Engineer: How does a binder grip a mostly helical surface where acidic side chains lie among hydrophobic patches, next to a loop rich in lysine and serine? The target is a bacterial HTH gntR-type domain-containing protein, and the binder is a nanobody.

Target sequence: MKLSKSLKDDSASVTHRIYEKIRMAILTGEIPAGERLVELDLAAKMKSSRTPVREALQKIASEGLIYSIPRAGYIVGEMSESEIQDIFEARLAVEQAAARLALERITQEELGELEISLKNSEESVKRGVKDQMIGFDTEFHEILCGASRNQRLIQFGQMLRDHLLKYRIFGLRVSKMARDAVSEHRQIFKALQLKDPEELEHSISKHLENSKQNILILLRNKSMIH

Starting nanobody: EVQLQASGGGLVQAGGSLRLSCAASGSGAIIDSMAWYRQSPGKERELVAKSTEWLVLIADSVKGRFTISNDAAKNTVDLQMNSLKPEDTAVYYCNAKVSDFDFLPYLRDQVWGQGTQVTVSS

Predicted starting complex, target first:
């Protein structure tokens, strides 16, 4: 990881650090689905009191990543094929709306940033170096959705993509999936450059469908996500 | 609220080096990325380098000459600029994307530092 730090000056910052750590561990699969999370155990591991741990877990639960079991703590949720289908249906609605606004609102500075990111990802794929591919994928989607200037669409798009983070990481380590994703991003970028709403809609739909199929392959073949 | 302080600009001969530094201060926010942009006379502002949790980006025009680095203990991001060319003359700005812990918006704001002039004479 290159940069991911909170500015810290009070007790609310302790809760933020705990929340970020546990949430990212769940999203990346470091804490696997079905794992039980107990406040006292986590407080000991994180060298913290129970209160900020409890607050962090409650917030993570409100995001749908863990669920409470009476008197047993929390359980990390499992990803099913039907949940993947639900997430991609929602992603399509949100990301198409954000992209349509971005087509009207994207600046030359933002197009330049997209192109820099895309060229770097193309070079990485050509060289077979994949350790930063999740970063390029994240940056592409954040710039695109950010150009919508709609904070709700940006937030929802990020939440939906985060739920798939583990699979996005592992998929981008598969050479064919990485090459295809970068090619699909290039097609989306060209539609933005040309201000072509029909091609933008089509290229986003195709990208999301391909991404869904890749994640379904990974889910059905668990050895690929070790 | 996060504030950014940039420093390190100045006048340098072509082929020389400069190091820009950007220090972040404030409270109640998470820094998601830090970046350096520049704006040359008559041109739009462009990304020079960016550091995120997952990657480091360097613009093609400065690749191999500029390096971005960070020091989490000091909350700083530096831009080392080597083999400077007259084309690198610009006002350089540091930028951070920040978010807070507030549930409803994992909203990201951009914070800009004051620009610092870099001038490369031939």
């Amino acid at each position: 990881m290159k940069l991911s730090k909170s500015l810290k000056d009070d007790s609310a910052s302790v809760t933020h650090r705990i929340y970020e750590k546990i949430r990212m561990a769940i999203l990346t699969g470091e804490i696997p689905a079905g794992e039980r999370l107990v406040e006292l155990d986590l407080a000991a591991k994180m060298k913290s009191s129970r209160t900020p741990v409890r607050e962090a877990l409650q917030k993570i639960a409100s995001e749908g990543l863990i669920y409470s079991i009476p008197r047993a703590g929390y359980i990390v949720g499992e990803m099913s094929e039907s949940e993947i289908q639900d997430i991609f249906e929602a992603r399509l609605a949100v990301e198409q709306a954000a992209a349509r606004l971005a087509l009207e609102r994207i600046t030359q500075e933002e197009l330049g940033e997209l192109e820099i990111s895309l060229k770097n990802s193309e070079e990485s794929v050509k060289r077979g170096v994949k350790d930063q591919m999740i970063g390029f994928d994240t940056e592409f989607h954040e710039i695109l959705c950010g150009a919508s200037r709609n904070q709700r669409l940006i937030q929802f798009g990020q939440m939906l993509r985060d739920h798939l983070l583990k699979y996005r990481i592992f998929g981008l380590r598969v050479s064919k999936m990485a090459r295809d994703a970068v090619s699909e991003h290039r097609q989306i970028f060209k539609a933005l450059q040309l201000k072509d709403p029909e091609e933008l809609e089509h290229s986003i739909s195709k990208h999301l469908e391909n991404s869904k199929q890749n994640i379904l392959i990974l889910l059905r073949n668990k050895s690929m996500i070790h | 609220e996060v504030q950014l302080q940039a420093s390190g600009g100045g006048l340098v001969q072509a082929g020389g080096s400069l190091r820009l530094s950007c220090a972040a201060s404030g409270s109640g926010a998470i820094i998601d990325s830090m970046a350096w942009y520049r704006q040359s006379p008559g041109k739009e502002r462009e990304l020079v380098a960016k550091s995120t949790e997952w990657l480091v980006l360097i613009a093609d025009s400065v690749k191999g000459r500029f390096t971005i680095s960070n020091d989490a203990a000091k909350n700083t991001v530096d831009l080392q600029m080597n083999s400077l060319k007259p084309e690198d003359t610009a006002v350089y700005y540091c930028n951070a994307k920040v978010s807070d812990f507030d549930f409803l918006p994992y909203l990201r704001d951009q914070v800009w530092g004051q620009g610092t002039q870099v001038t490369v004479s031939s």

Analyst: It has to cover the hydrophobic patches while giving nearby charges suitable partners. Every structure and binding outcome here is a prediction, with no measurement behind it. Residues are numbered sequentially along each chain, not by an antibody scheme. Each mutant is compared with the baseline, the best design so far.

Engineer: What does L104W in CDR3 do?

Analyst: Predicted binding is stronger. Leu104 only grazes the target's Gln155, whereas tryptophan rests against the target's His16 and Tyr19. A broad indole probably suits those aromatic neighbors, enough to outweigh a new close approach between the binder's Glu53 and the target's Glu20. This mutant becomes the baseline.

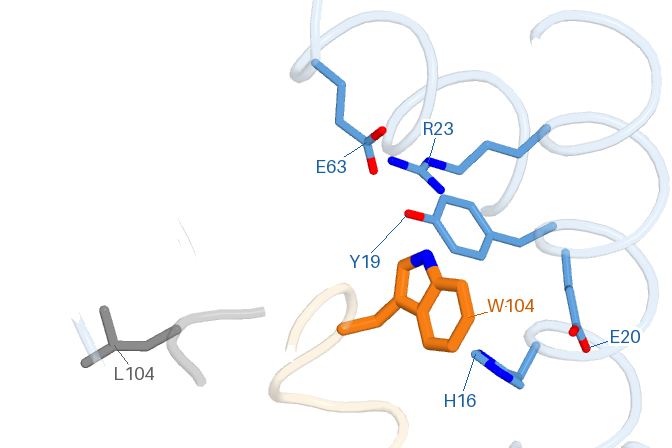
L104W near target His16, Tyr19, Glu20, Arg23 and Glu63, with the old binder laid onto the new pose; close-ups show the old side chain gray, the new orange and target residues blue. These views use one predicted model apiece and draw its polar contacts as dashes; the text follows the consensus of the predictions, so the two can differ.

Engineer: And S33E, in CDR1?

Analyst: It is expected to hurt. Ser33 lightly brushes the target's Leu3, while glutamate brings a negative charge close to the target's Glu139 and Glu142, so repulsion is the likely cause. Despite some new contacts elsewhere, the binder also loses its hold on target Gln132 and the salt bridge from its Glu53 to target Lys5.

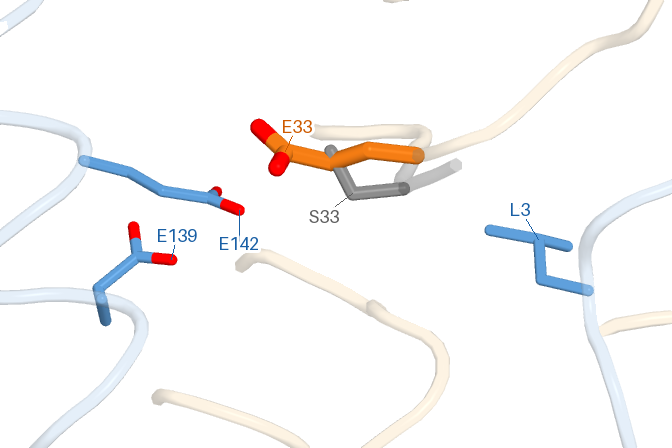
S33E with target Leu3, Glu139 and Glu142.

Engineer: What about T52F in CDR2?

Analyst: Computed binding goes down sharply, and no reliable pose emerges. Thr52 makes only faint contact with the target's Met1 and Glu139. A phenyl ring may simply not fit there, though without a trustworthy structure that remains an inference.

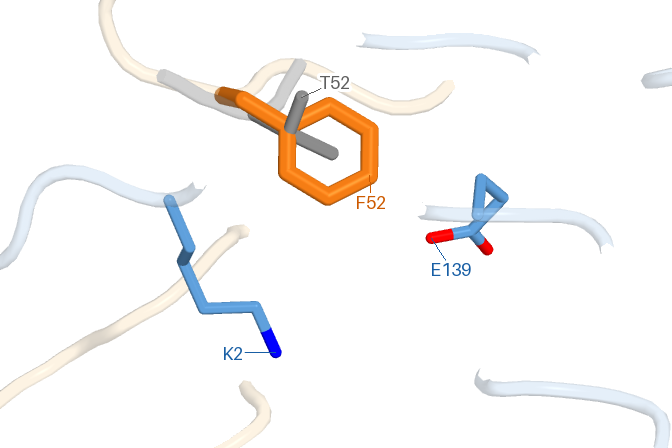
T52F with target Lys2 and Glu139.

Engineer: How does L57P, also in CDR2, fare?

Analyst: The calculation strongly disfavors it and cannot place the binder with confidence. Leu57 lies against the target's Ser117, Asn120, Phe136 and Glu139. Proline would give up that reach and constrain the backbone, and either effect could matter.

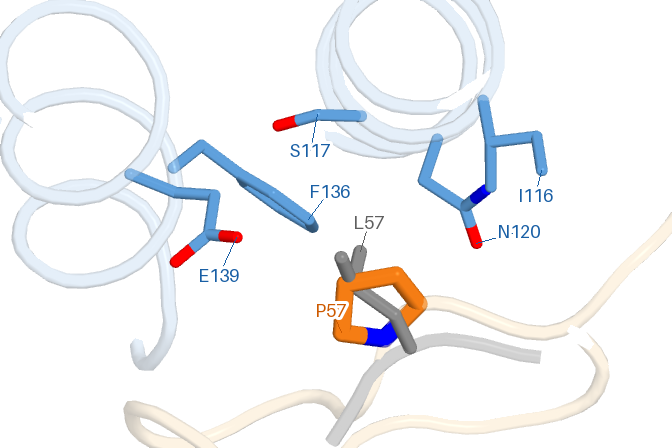
L57P laid onto the earlier design's pose, with target Ile116, Ser117, Asn120, Phe136 and Glu139.

Engineer: What follows from I30V in CDR1?

Analyst: It is expected to enhance affinity, and it joins L104W in the baseline. Valine touches the target's Lys5 and His16 just as isoleucine does, with one carbon fewer. The binder's Glu53 stops leaning on target Lys2, but the contacts do not really explain the gain.

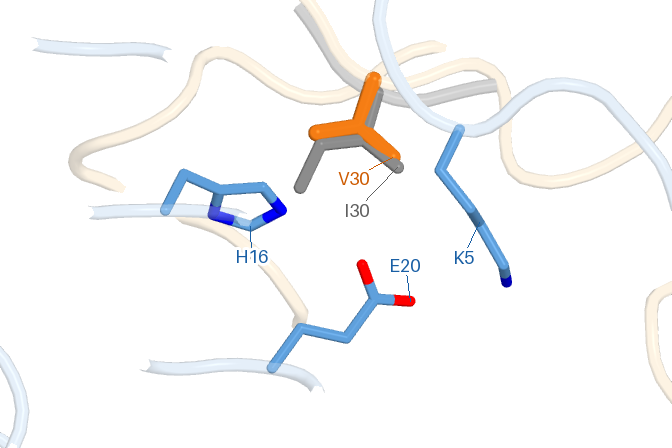
I30V with target Lys5, His16 and Glu20.

Engineer: And V56I in CDR2?

Analyst: Predicted binding is about the same, so Val56 stays. Both residues hydrogen-bond to the target's Gln132 through their backbone, which an extra side-chain carbon need not disturb. A new salt bridge from binder Glu53 to target Lys2 brings no evident net benefit.

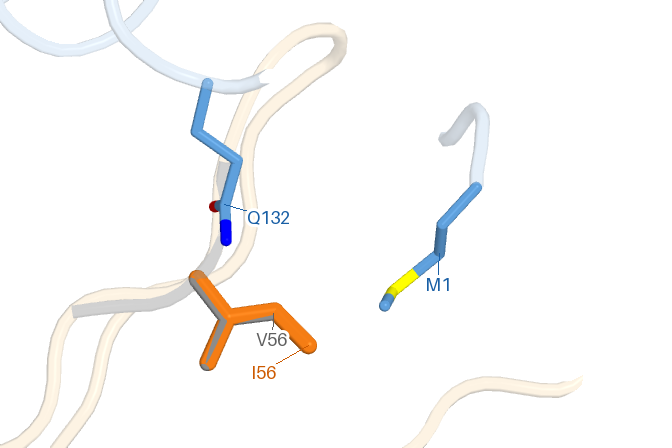
V56I with target Met1 and Gln132.

Engineer: What does F103I in CDR3 do?

Analyst: The substitution is expected to reduce affinity. Neither side chain keeps a lasting contact with the target, and the only difference is that binder Glu53 settles against target Lys2. Phenylalanine might support the loop's shape, but the interface offers no explanation.

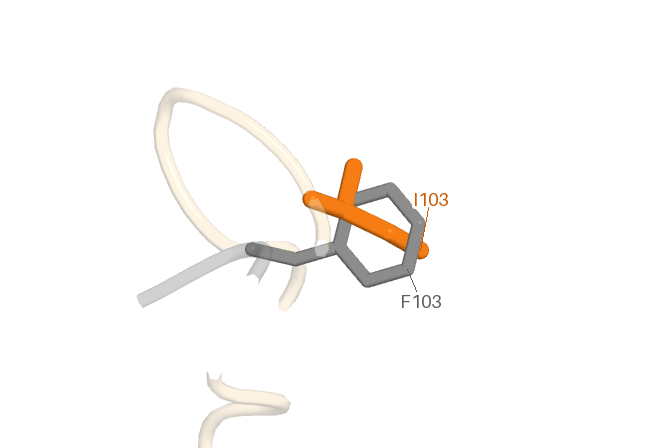
F103I, with no target residue near enough to be drawn.

Engineer: How about W54E in CDR2?

Analyst: Predicted binding is weaker. Trp54 covers the target's Met24, Ile134 and Gly135, while glutamate merely skims target Gln132, Gly135 and Thr138. A carboxylate is probably a poor replacement for a ring on this nonpolar patch. The salt bridge between binder Lys50 and target Glu113 also disappears, as does binder Leu55's contact with target Gln132.

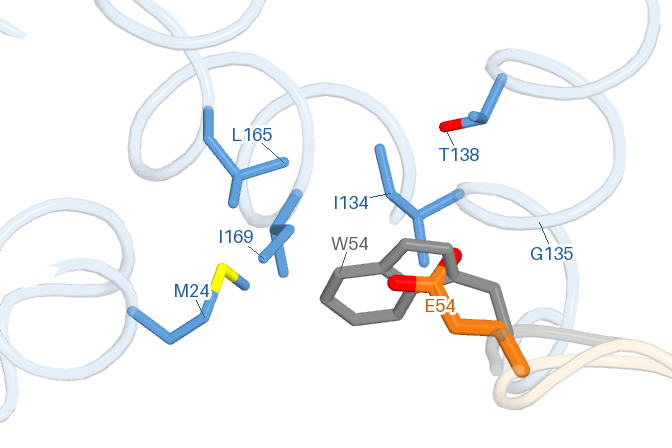
W54E with target Met24, Ile134, Gly135, Thr138, Leu165 and Ile169.

Engineer: What happens with A29W in CDR1?

Analyst: Computed binding goes down. Ala29 sits loosely by the target's Lys5, Ser6 and Leu7, and tryptophan only brushes the latter two. The added bulk finds no surface to cover, although that alone does not account for the loss.

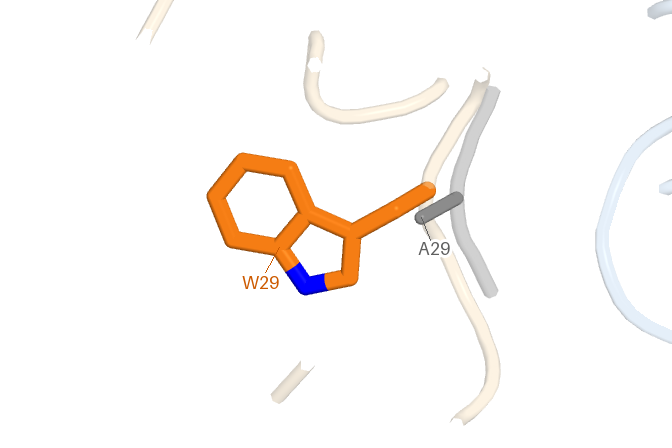
A29W, with no target residue within drawing range.

Engineer: And F101L in CDR3?

Analyst: The calculation shows no real preference, so Phe101 remains. It contacts the target's Ser6, Ala12, Ser13 and His16, with a backbone hydrogen bond to target Lys59, and leucine keeps only Ala12 and His16. CDR1 gains contacts with the target's N-terminal loop while CDR2 loses some with target Gln132 and Glu139, so the changes may offset each other.

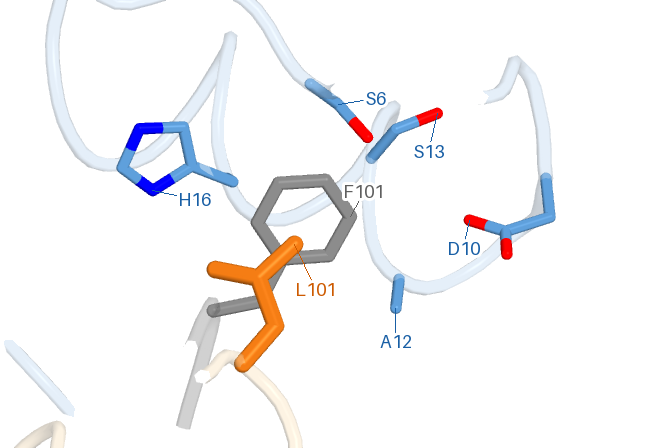
F101L with target Ser6, Asp10, Ala12, Ser13 and His16.

Engineer: What does V56L in CDR2 change?

Analyst: Expected affinity is essentially unchanged, and the baseline keeps valine. Leucine preserves the backbone bond to the target's Gln132 and also reaches target Met1. Elsewhere the binder gains packing on target Glu139 and Ile116, but its Lys50 loses the bridge to target Glu113. With valine, isoleucine and leucine faring alike, the backbone bond seems to matter more than side-chain shape.

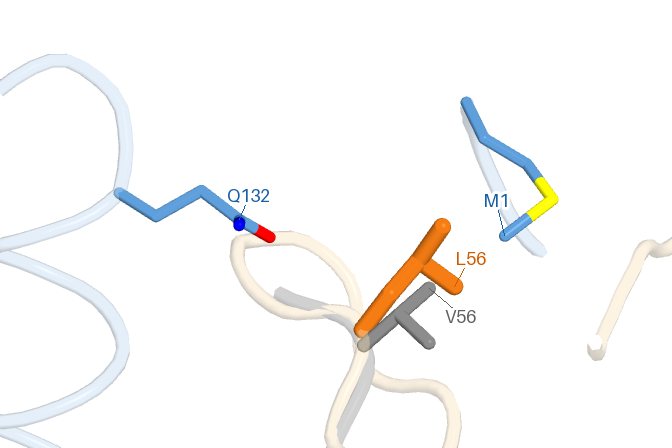
V56L with target Met1 and Gln132.

Engineer: How does S51P in CDR2 do?

Analyst: It is expected to hurt badly, with no dependable pose for the complex. Ser51 has only glancing contact with the target's Met1 and Leu3, so there is little direct interaction to lose. More plausibly, proline's ring and missing amide hydrogen disturb the backbone leading into the loop.

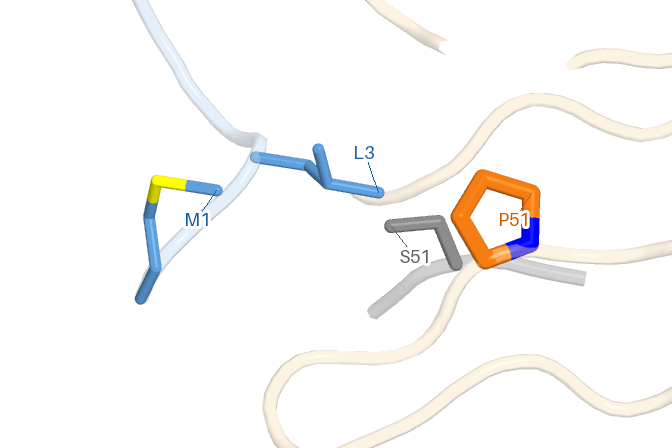
S51P with target Met1 and Leu3.

Engineer: What about R108S in CDR3?

Analyst: Predicted binding is much weaker. The binder's Arg108 forms a salt bridge with the target's Glu142, whereas the short, neutral serine just grazes target Gln151. CDR2 also loses contacts with target Gln132 and Asn120, which suggests that the charge pair steadies the wider interface.

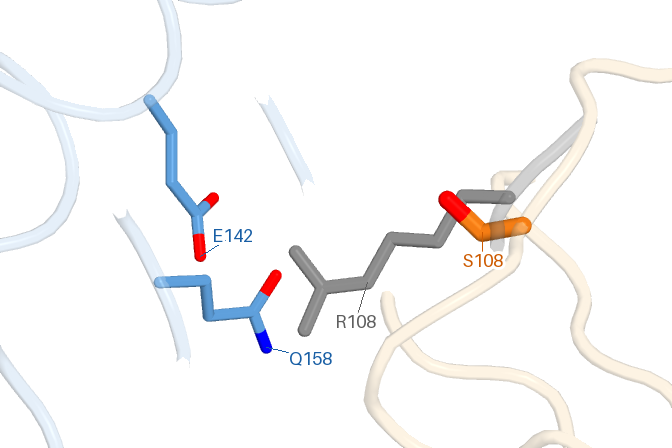
R108S with target Glu142 and Gln158.

Engineer: And L55A in CDR2?

Analyst: Computed binding goes up by a large margin, making this the new baseline. Alanine meets the same target residues as leucine: Gln132, Gly135 and Phe136. Binder Thr52 now rests on target Glu139 and binder Ala59 on target Ile116, while binder Lys50 and Leu57 let go of target Glu113 and Asn120, respectively. A methyl group may let the loop seat more comfortably against the helix.

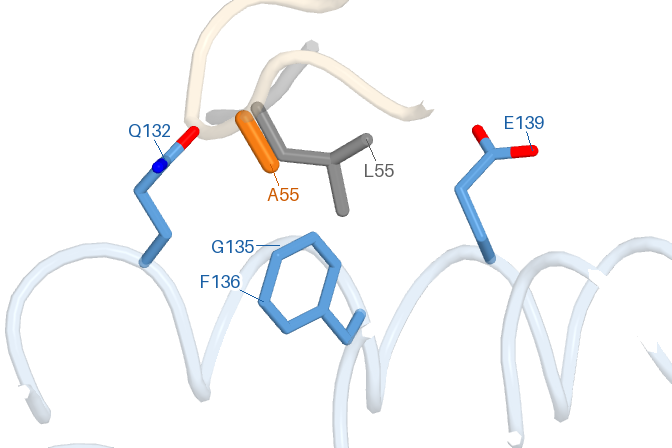
L55A with target Gln132, Gly135, Phe136 and Glu139.

Engineer: What does W54E do with Ala55 beside it?

Analyst: It is disfavored by the calculation here too. Glutamate now stays against the target's Ile134 and Gly135 but lacks tryptophan's contact with target Met24, and binder Asp102 loses its backbone hydrogen bond to target Lys59. Both backgrounds suggest that this patch prefers a large hydrophobic side chain to an acidic one.

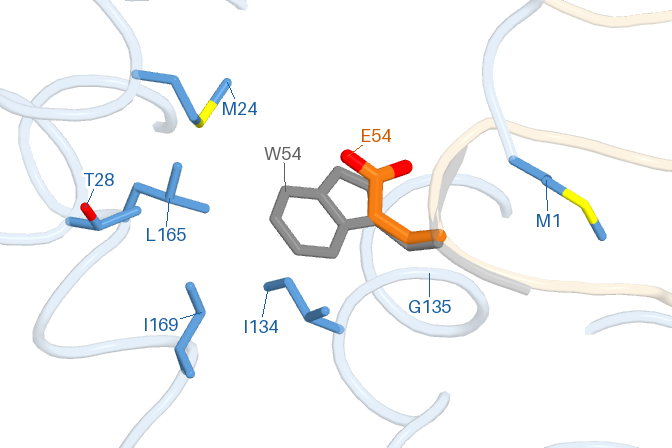
W54E with target Met1, Met24, Thr28, Ile134, Gly135, Leu165 and Ile169.

Engineer: And A29W on this baseline?

Analyst: Predicted binding holds about level, so alanine stays. Ala29 here makes a backbone-to-backbone hydrogen bond with the target's Leu7, which tryptophan trades for a faint touch. The contacts do not show why the substitution is tolerated now and costly earlier, but it is expected to help in neither setting.

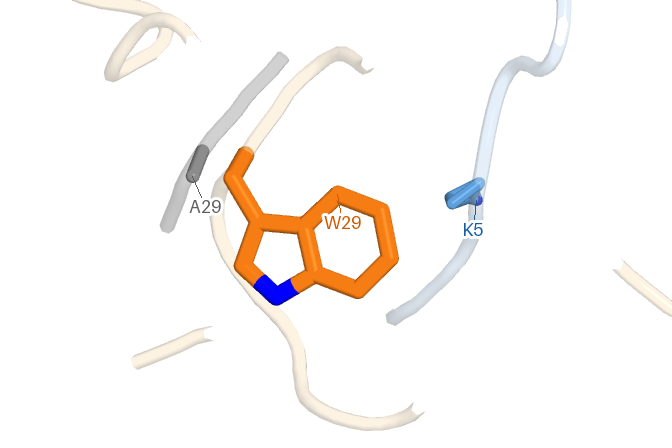
A29W with target Lys5.

Engineer: Which design comes out best overall?

Analyst: The one carrying I30V, L55A and L104W. Its predicted binding is far stronger than that of the starting nanobody, and its interface is modelled with confidence.

Final nanobody: EVQLQASGGGLVQAGGSLRLSCAASGSGAVIDSMAWYRQSPGKERELVAKSTEWAVLIADSVKGRFTISNDAAKNTVDLQMNSLKPEDTAVYYCNAKVSDFDFWPYLRDQVWGQGTQVTVSS

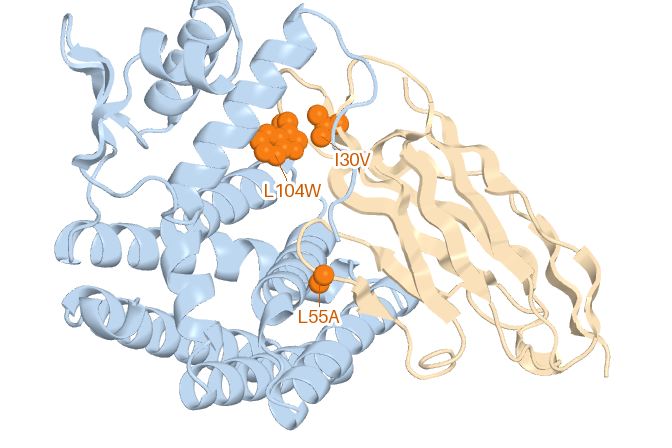
The whole final complex, with the target pale blue, the binder pale orange and the side chains that differ from the start as orange spheres.

Engineer: So what does this target want from a binder?

Analyst: The predictions favor large rings in two places: binder Trp104 against target His16, Tyr19 and Glu20, and binder Trp54 over target Met24, Ile134 and Gly135. They favor a small alanine at binder position 55, facing target Gly135 and Phe136, with Leu57 packing alongside. Binder position 56 accepts any of the branched aliphatic residues tried, while valine is preferred to isoleucine at 30 and phenylalanine to isoleucine at 103.

The target's acidic residues call for positive partners, with the clearest evidence for binder Arg108 at target Glu142. The final model also pairs binder Lys50 with target Glu139 and binder Arg45 with target Glu109, though no mutant changes those residues.

The calculations argue against glutamate at binder positions 33 and 54, proline at 51 and 57, phenylalanine at 52 and serine at 108, and they find no benefit in tryptophan at 29. Overall, they favor bulk where the target offers a surface to cover, compact side chains where it seems to lie close, and positive charge beside its glutamates.